# Editing a nanobody against a DUF2267 protein

The target was a DUF2267 domain-containing protein from Halostagnicola.

Target sequence: MERDEFYQTVEQRAELADREDAVDATRAVVRTLGEQLETDDAQRLHGELPEGIGDELTEGSDDERLSGEEFNQRIEKRATRVDTGDAETVAVAVVTTLLEHVDETERERLLERLEAFGYDELLEDIEAIDAG

Starting nanobody, numbered sequentially along the chain: EVQLVESGGGLVQAGESLRLSCAASGSILLIFLMGWYRQPPGKQREGVAAITLSGRIYYAESVKGRFAISKANAKNTVYLQMNSLRPEDTAVYYCKVRVLGNSYWGQGTQVTVSS

Co-folded model of the target and the binder:
Amino acid sequence: MERDEFYQTVEQRAELADREDAVDATRAVVRTLGEQLETDDAQRLHGELPEGIGDELTEGSDDERLSGEEFNQRIEKRATRVDTGDAETVAVAVVTTLLEHVDETERERLLERLEAFGYDELLEDIEAIDAG
Amino acid sequence: EVQLVESGGGLVQAGESLRLSCAASGSILLIFLMGWYRQPPGKQREGVAAITLSGRIYYAESVKGRFAISKANAKNTVYLQMNSLRPEDTAVYYCKVRVLGNSYWGQGTQVTVSS
Repeated sequence: MERDEFYQTVEQRAELADREDAVDATRAVVRTLGEQLETDDAQRLHGELPEGIGDELTEGSDDERLSGEEFNQRIEKRATRVDTGDAETVAVAVVTTLLEHVDETERERLLERLEAFGYDELLEDIEAIDAG
Repeated sequence: EVQLVESGGGLVQAGESLRLSCAASGSILLIFLMGWYRQPPGKQREGVAAITLSGRIYYAESVKGRFAISKANAKNTVYLQMNSLRPEDTAVYYCKVRVLGNSYWGQGTQVTVSS
């Protein structure tokens, strides 16, 4: 998938006004996603992404642990062309597009990492079920 | 914005079965968890079952062996097969979907189990 197709897909999924919004949204989301990744994981994913998009992923890599709420908040602050309150829509559009772009092995690895994003929130949901 | 539509509730006799379904709007949803909760009459909402993005499944102890959760990813739909229903299963059943840092609830569907 070429870089222009990536942006076009994000633009359509998030119902953004134009390409510049899609580029801004992609940068914000991919940078924030990269901060959740170990350097090796970010570097492998970089190899499967269009050059400009992959660069954002690896430049931020820091193996941080964020809740889903913290993830959305960082995107909200980083994005310059996306309205407050749209961060989740944009994040979903970009991450879904990214997952479709990578091969099955890397997709499975990334999905496991993404579930760890909301570890505290997921644990709360599970505990509510166990307590019933 | 995520919208959820539950269906499949109703009135049944003890021992019978029902199948609930919940369809999430939008083909671009990245859903980390889909689950079912219930609120019995006069009681607090409680968890029933959940299925995660990777396919891990969790059940409340009170429904293990009787209820089965499943999903159809292509349709963004989660199902709850409820077998061997008991009067204490009577409740409004709610679908819940978690998308990153937000969760969304359905409007609820009534399940009534008479003895």

All structures and binding effects were predicted by computer rather than measured.

## 1. Phe32Ile/Tyr58Leu

The binder's Phe32, in CDR1, lay against target Leu114 and Glu115, while Tyr58 in CDR2 touched target Ile126. According to the prediction, this mutant bound better than the starting design, so it became the reference, the base for further edits.

Ile32 kept the same partners, and Leu58 reached target Tyr119 and Leu123 as well as Ile126. The pose shifted, and binder Lys96 lost its salt bridge to target Asp125. Leucine may have fitted this hydrophobic patch better, though neither edit was tested alone.

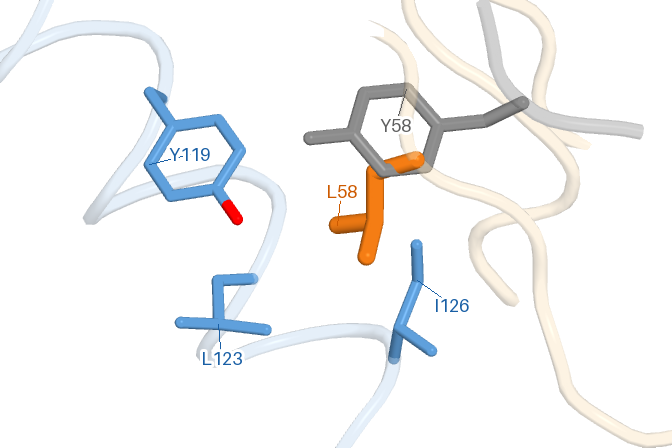
Tyr58Leu, with the old side chain in gray, the new one in orange, and target Tyr119, Leu123 and Ile126 in blue. The close-ups each come from a single predicted structure, whose polar contacts are dashed; a bond that most other predictions lack is treated as absent in the text.

## 2. Gly101Phe

Gly101 in CDR3 only grazed target Gly68, Glu69 and Asn72. For predicted binding, the edit was beneficial, and it joined the reference.

The new ring settled against target Gln36, Phe71, Leu114 and Phe117. It probably filled a largely hydrophobic, aromatic pocket that glycine had left empty.

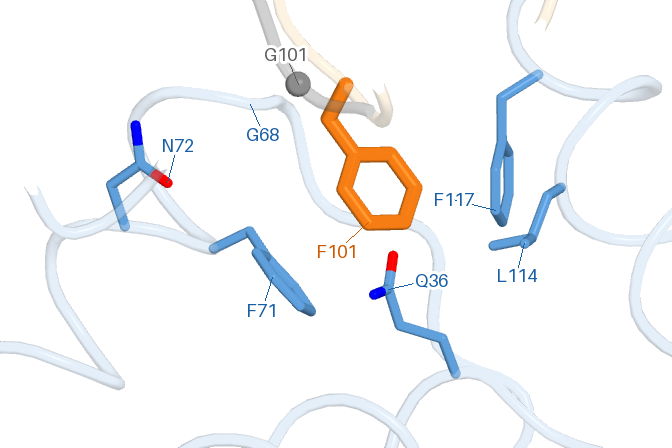
Gly101Phe among target Gln36, Phe71, Leu114 and Phe117.

## 3. Ser54Leu/Arg56Glu

In CDR2, Ser54 hydrogen-bonded to target Glu115 through both backbone and side chain, and Arg56 rested on target Tyr119. Following these edits, the modelled complex was less stable, and the reference stood.

Leu54 kept the backbone bond and touched target Glu112 and Glu115, but Glu56 found no steady partner. Binder Ile28 also left target Arg13, Val92 and Ala93. The cost could not be assigned to either edit alone.

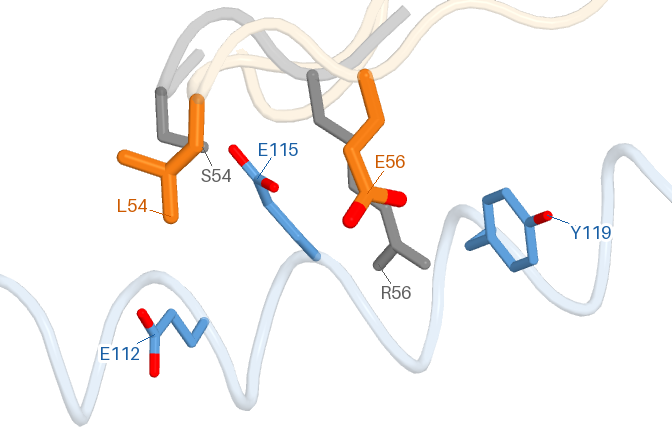
Ser54Leu/Arg56Glu beside target Glu112, Glu115 and Tyr119.

## 4. Leu53Thr

Leu53 in CDR2 leaned on target Leu111 and made a backbone hydrogen bond to target Glu115. With threonine there, engagement was expected to be greatly impaired, and the edit was dropped.

Thr53 merely brushed target Glu115, and binder Ile28 lost its contacts. A shorter, more polar side chain probably could not cover target Leu111.

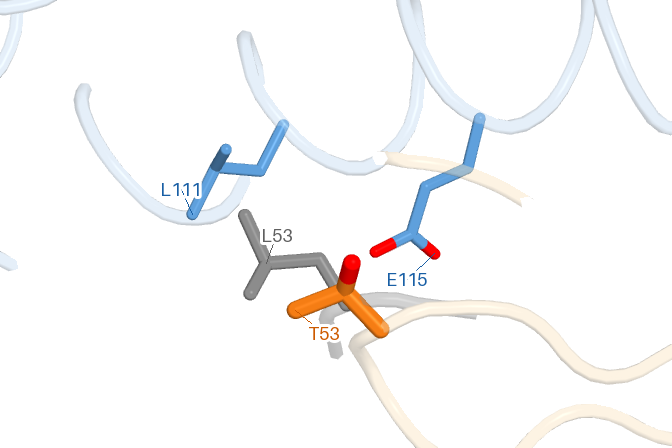
Leu53Thr near target Leu111 and Glu115.

## 5. Leu53Trp/Tyr104Glu

Binder Leu53, the partner of target Leu111, changed along with CDR3's Tyr104, which touched and hydrogen-bonded to target Glu88. The prediction had this mutant binding worse than the reference.

In a shifted pose, Trp53 spread across target Glu108, Leu111 and Glu112, while binder Glu104 had no lasting contact. Placing an acid near target Glu88 may have hurt, as may the bulk of tryptophan.

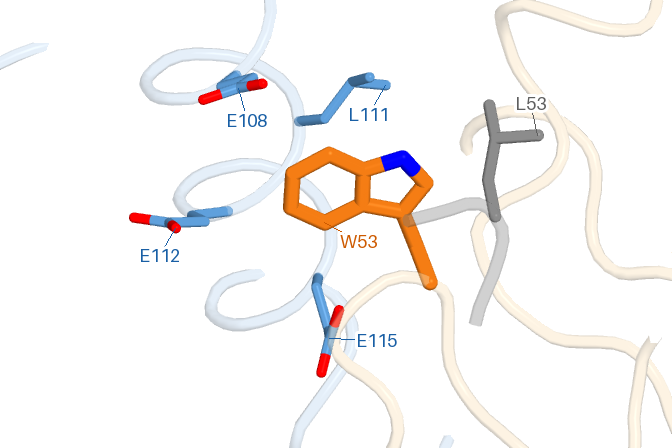
Leu53Trp with target Glu108, Leu111, Glu112 and Glu115.

## 6. Ser54Thr/Arg56Met/Leu100Ile

Binder Ser54 and Arg56 met target Glu115 and Tyr119, respectively, and CDR3's Leu100 nestled among target Ala91, Val92, Val95 and Leu114. For computed binding, the combination was very harmful.

Thr54 and Met56 retained their partners, but Ile100 held only target Val92 and Val95, and binder Arg98 lost a salt bridge to target Glu121. Isoleucine branches closer to the backbone and may have fitted poorly, although its effect was not isolated.

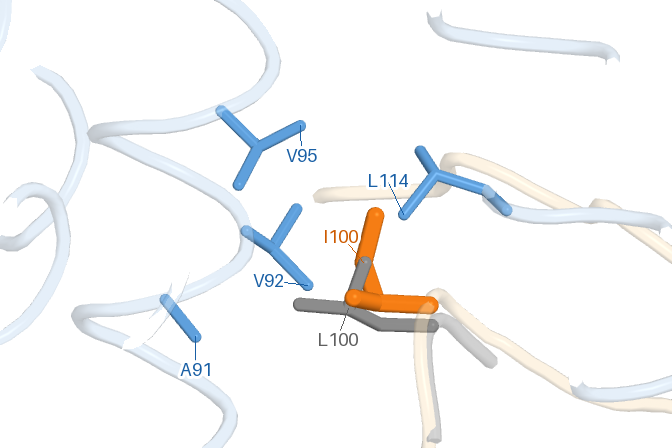
Leu100Ile among target Ala91, Val92, Val95 and Leu114.

## 7. Thr52Leu/Leu53Ile/Arg56Glu

In CDR2, Thr52 hydrogen-bonded to target Glu115, Leu53 touched target Leu111, and Arg56 lay on target Tyr119. After these edits, the complex was predicted to be more stable, and all three entered the reference.

Leu52 spanned target Glu115 and Tyr119, Ile53 stayed on target Leu111, and Glu56 hydrogen-bonded to target Tyr119. Binder Arg98 gained hydrogen bonds to the target backbone at Leu114 and Phe117. Together these apparently outweighed the lost contacts of binder Ile28 and the repulsion between Glu56 and target Glu115.

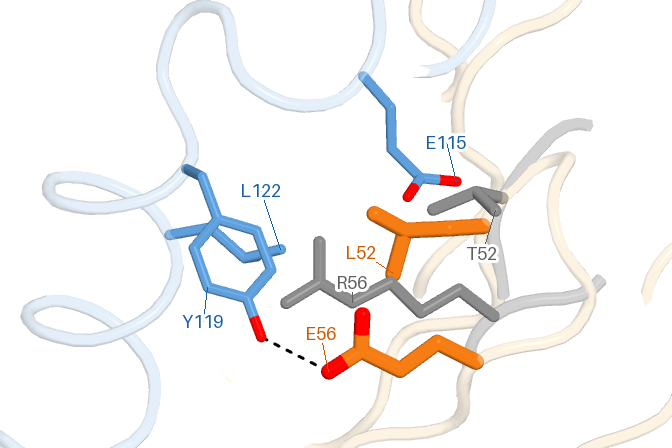
Thr52Leu/Arg56Glu beside target Glu115, Tyr119 and Leu122.

## 8. Ile32Leu/Asn102Gln

Binder Ile32 contacted target Leu114 and Glu115, while CDR3's Asn102 hydrogen-bonded to target Asn72 and touched target Glu88. With both edits, the binder's predicted engagement was impaired, and neither was kept.

Leu32 held only target Leu114. Gln102 gave up target Asn72 for a backbone hydrogen bond to target Glu88. Either lost contact could have mattered.

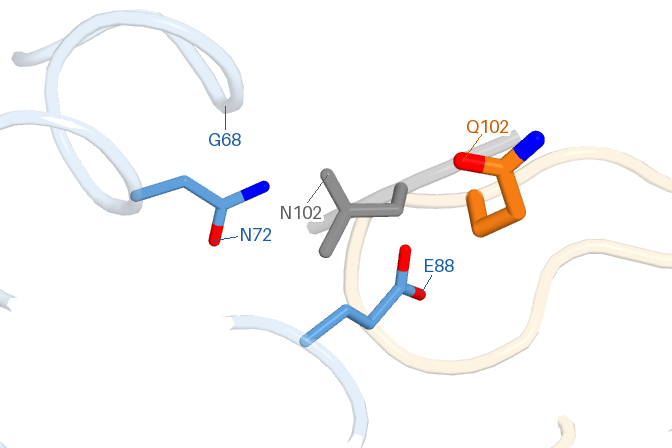
Asn102Gln near target Gly68, Asn72 and Glu88.

## 9. Leu33Phe/Ile53Ser/Phe101Gly

Leu33 in CDR1 covered target Leu122, Ile53 covered target Leu111, and Phe101 filled the aromatic pocket. This mutant was predicted to bind far worse than the reference.

The binder adopted a different pose, with Phe33 on target Glu112, Glu115 and Ala116, Ser53 hydrogen-bonded to target Glu112, and Gly101 unengaged. Removing two hydrophobic anchors while enlarging another plausibly undid the earlier fit.

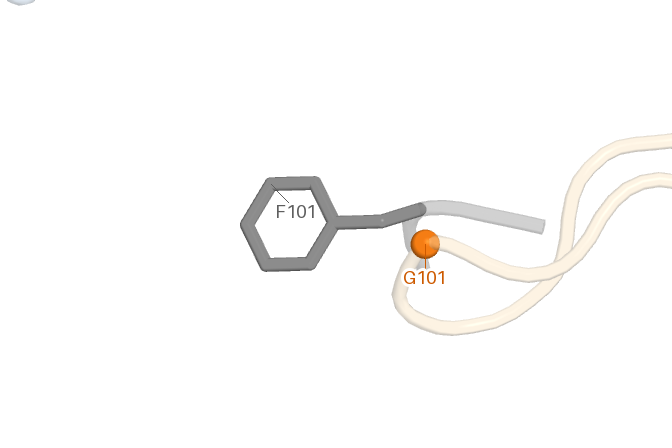
Phe101Gly, with the old binder laid onto the new pose and no target residue close enough to draw.

## 10. Leu52Ile

Binder Leu52 lay across target Glu115 and Tyr119. For modelled binding, exchanging it for its isomer was severely harmful.

No reliable pose emerged, so contacts could not explain the result. Since both residues are similarly hydrophobic, shape was the likely cause.

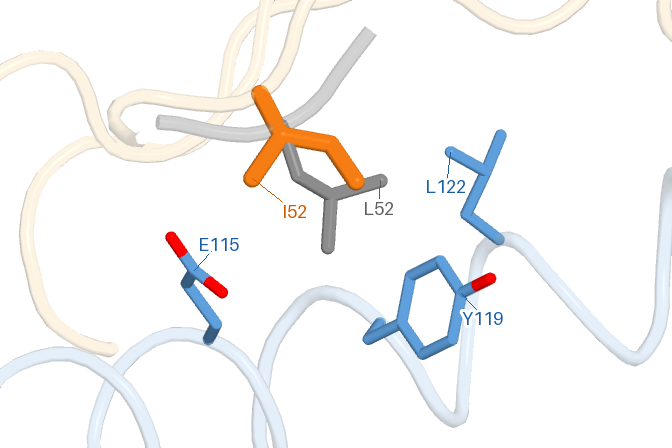
Leu52Ile with target Glu115, Tyr119 and Leu122.

## 11. Ser54Leu/Tyr59Phe

Binder Ser54 still hydrogen-bonded to target Glu115, and Tyr59, also in CDR2, skimmed target Ile126. Following these edits, the computed complex was more stable, making this mutant the reference.

Leu54 kept the backbone bond and lay along target Glu108, Leu111, Glu112 and Glu115, while Phe59 stayed peripheral. Binder Ile28 regained its contacts, and Glu56 no longer sat close to target Glu115. Leucine reached more of this helix than in mutant 3, suggesting that its value depended on its neighbors, though Phe59 may have contributed.

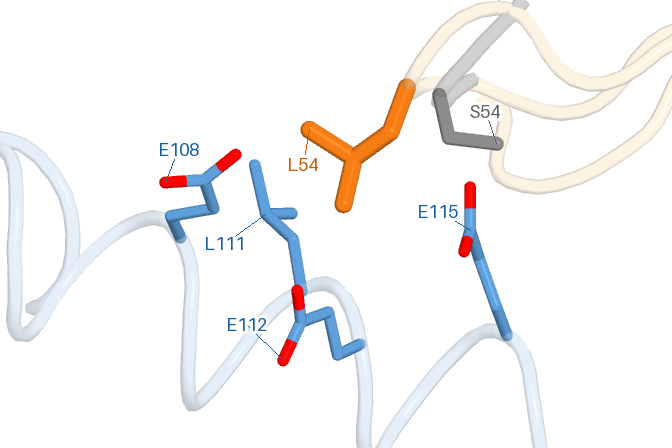
Ser54Leu along target Glu108, Leu111, Glu112 and Glu115.

## 12. Arg98Gly

Arg98 in CDR3 rested on target Phe117 and hydrogen-bonded to the target backbone there and at Leu114. Without its side chain, engagement was expected to weaken, so arginine stayed.

Gly98 made no steady contact. A new salt bridge between binder Lys96 and target Glu121 apparently could not replace the lost bonds, and glycine may also have loosened the loop.

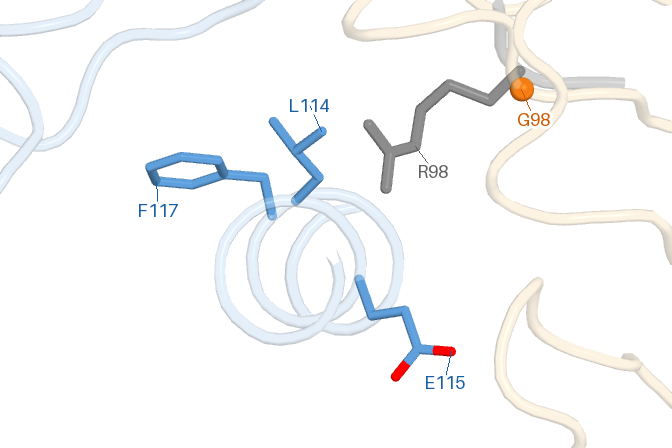
Arg98Gly beside target Leu114, Glu115 and Phe117.

## 13. Leu29Arg/Gly55Ser

Leu29 in CDR1 had only glancing contact with target Val92, as did CDR2's Gly55 with target Glu115. According to the prediction, this mutant bound much worse than the reference.

Arg29 sat near the likewise positive target Arg13, Ser55 had no stable partner, and binder Ile28 came away. Repulsion was a plausible cause, but losing glycine's backbone freedom could also have strained CDR2.

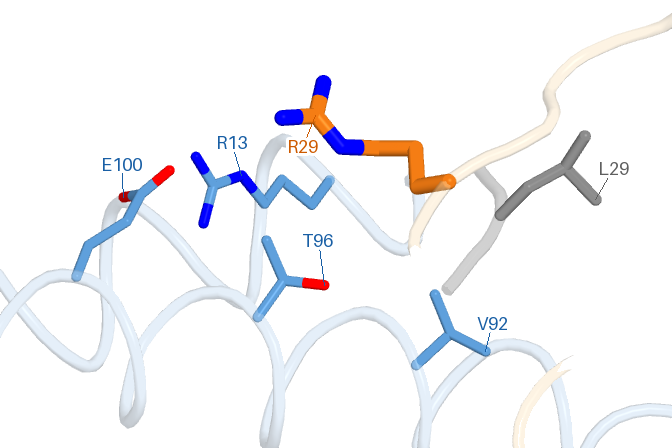
Leu29Arg near target Arg13, Val92, Thr96 and Glu100.

## 14. Leu54Tyr

Binder Leu54 lined the target helix from Glu108 to Glu115. For predicted binding, tyrosine there was highly detrimental.

Tyr54 touched target Glu108, Leu111 and Glu112 and hydrogen-bonded to the Glu108 backbone, but lost target Glu115. The pose shifted and binder Ile28 detached, suggesting that the ring was too large.

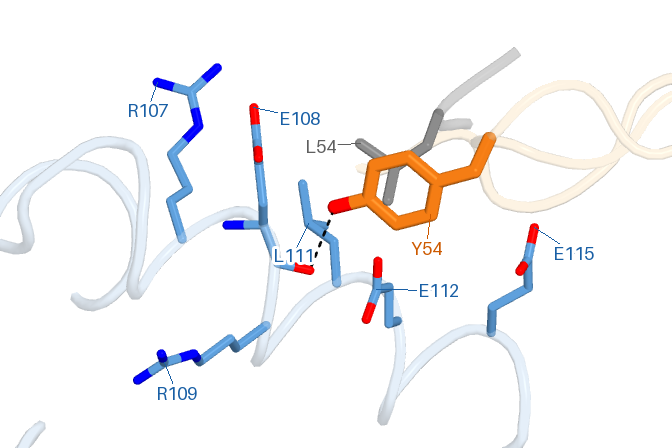
Leu54Tyr with target Glu108, Leu111, Glu112 and Glu115.

## 15. Leu52Asn/Val99Ile

Binder Leu52 bridged target Glu115 and Tyr119, whereas CDR3's Val99 hardly reached target Glu88 and Val92. After these edits, the modelled complex was far less stable than the reference.

Asn52 hydrogen-bonded to target Glu115 but left target Tyr119, and binder Leu54 lost its backbone bond. Ile99 remained marginal, so lost packing at position 52 was the likelier, though unproven, cause.

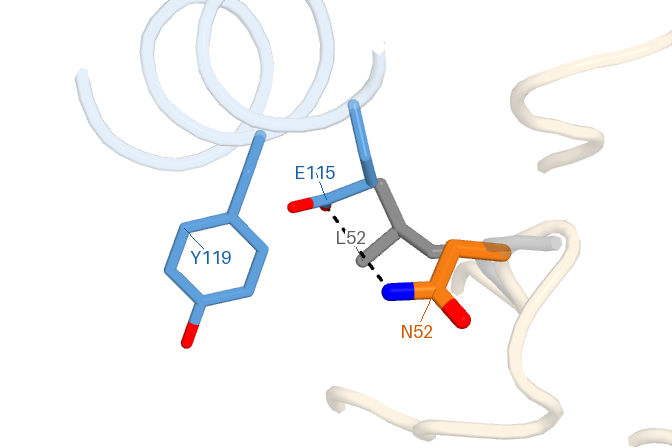
Leu52Asn beside target Glu115 and Tyr119.

## 16. Phe101Lys

Binder Phe101 sat among target Gln36, Phe71, Leu114 and Phe117. With lysine in its place, engagement was predicted to be badly impaired.

In a different pose, Lys101 formed a salt bridge with target Glu115 and touched target Ala116, Gly118 and Glu121. The pocket probably could not accommodate a buried charge.

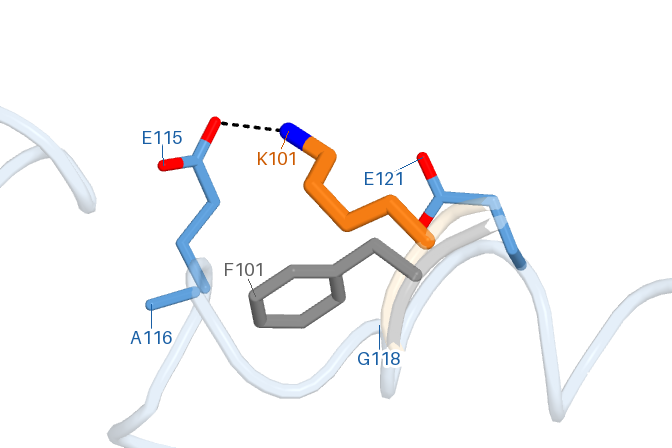
Phe101Lys near target Glu115, Ala116, Gly118 and Glu121, with the old binder laid onto the new pose.

## 17. Leu54Val/Leu100Ala

Binder Leu54 covered the helix around target Leu111, and Leu100 met target Ala91, Val92, Val95 and Leu114. The mutant's predicted binding fell far below that of the reference.

Its placement was too uncertain to assign contacts. Shortening both side chains presumably removed too much hydrophobic packing.

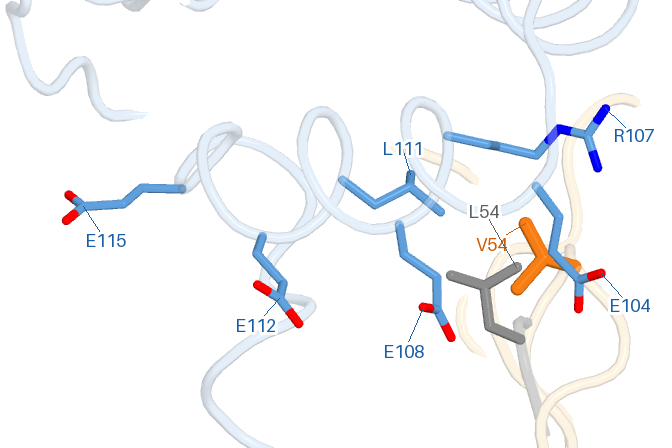
Leu54Val with target Glu108, Leu111, Glu112 and Glu115.

## 18. Leu52Val/Phe101Asp

Binder Leu52 rested on target Glu115 and Tyr119, and Phe101 occupied the aromatic pocket. For computed binding, this pair was very damaging.

There was no dependable pose to interpret. Either edit could have been responsible, since valine branches like the isoleucine of mutant 10 and aspartate is charged like the lysine of mutant 16.

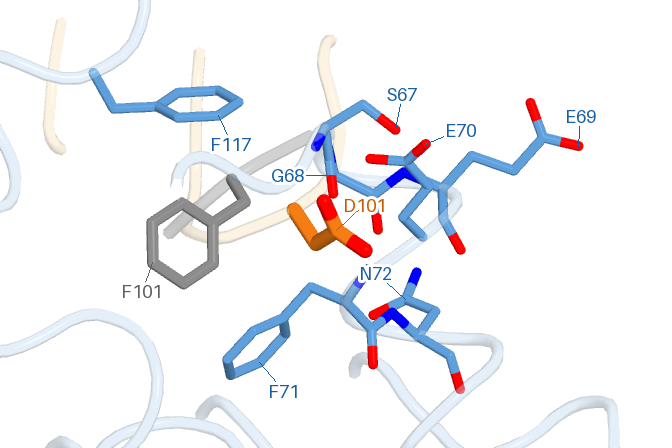
Phe101Asp laid onto the earlier design's pose, near target Gly68, Phe71, Asn72 and Phe117.

## What this target wants from a binder

The best design was mutant 11, predicted to bind far better than the start, with a confidently modelled interface. It carried Phe32Ile/Thr52Leu/Leu53Ile/Ser54Leu/Arg56Glu/Tyr58Leu/Tyr59Phe/Gly101Phe.

Final sequence: EVQLVESGGGLVQAGESLRLSCAASGSILLIILMGWYRQPPGKQREGVAAILILGEILFAESVKGRFAISKANAKNTVYLQMNSLRPEDTAVYYCKVRVLFNSYWGQGTQVTVSS

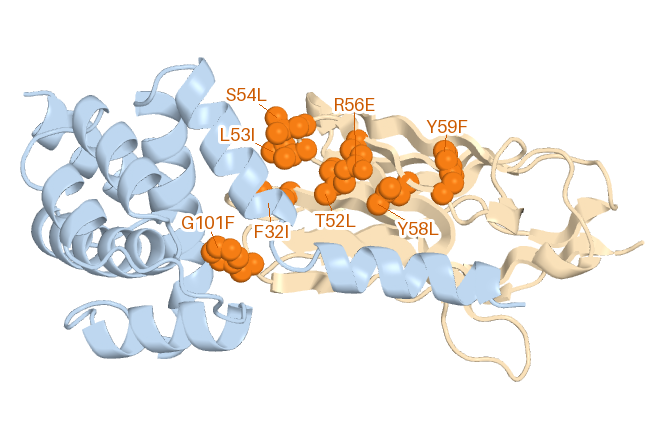
The whole final complex, with the target in pale blue, the binder in pale orange, and side chains that differ from the start as orange spheres.

Despite the target's many acidic residues, the predictions mainly favored closely fitted hydrophobic side chains. In CDR3, they favored Phe101 in the pocket lined by target Phe71, Leu114 and Phe117, Leu100 beside it, and Arg98 bonding to the target backbone. In CDR2, they favored leucine at 52 and 54 and an aliphatic residue at 53, together covering the target from Glu108 to Tyr119. Support for binder Ile32 on target Leu114, Leu58 on target Leu123 and Ile126, and Tyr104 on target Glu88 came only from combined edits.

The predictions disfavored mutants with a charge or glycine at binder position 101, isoleucine, valine or asparagine at 52, a small polar residue at 53, or tyrosine at 54. Combinations that replaced binder Leu100 or set a positive charge beside target Arg13 also fared poorly. New hydrogen bonds and salt bridges did not rescue predicted binding once a central hydrophobic anchor was gone.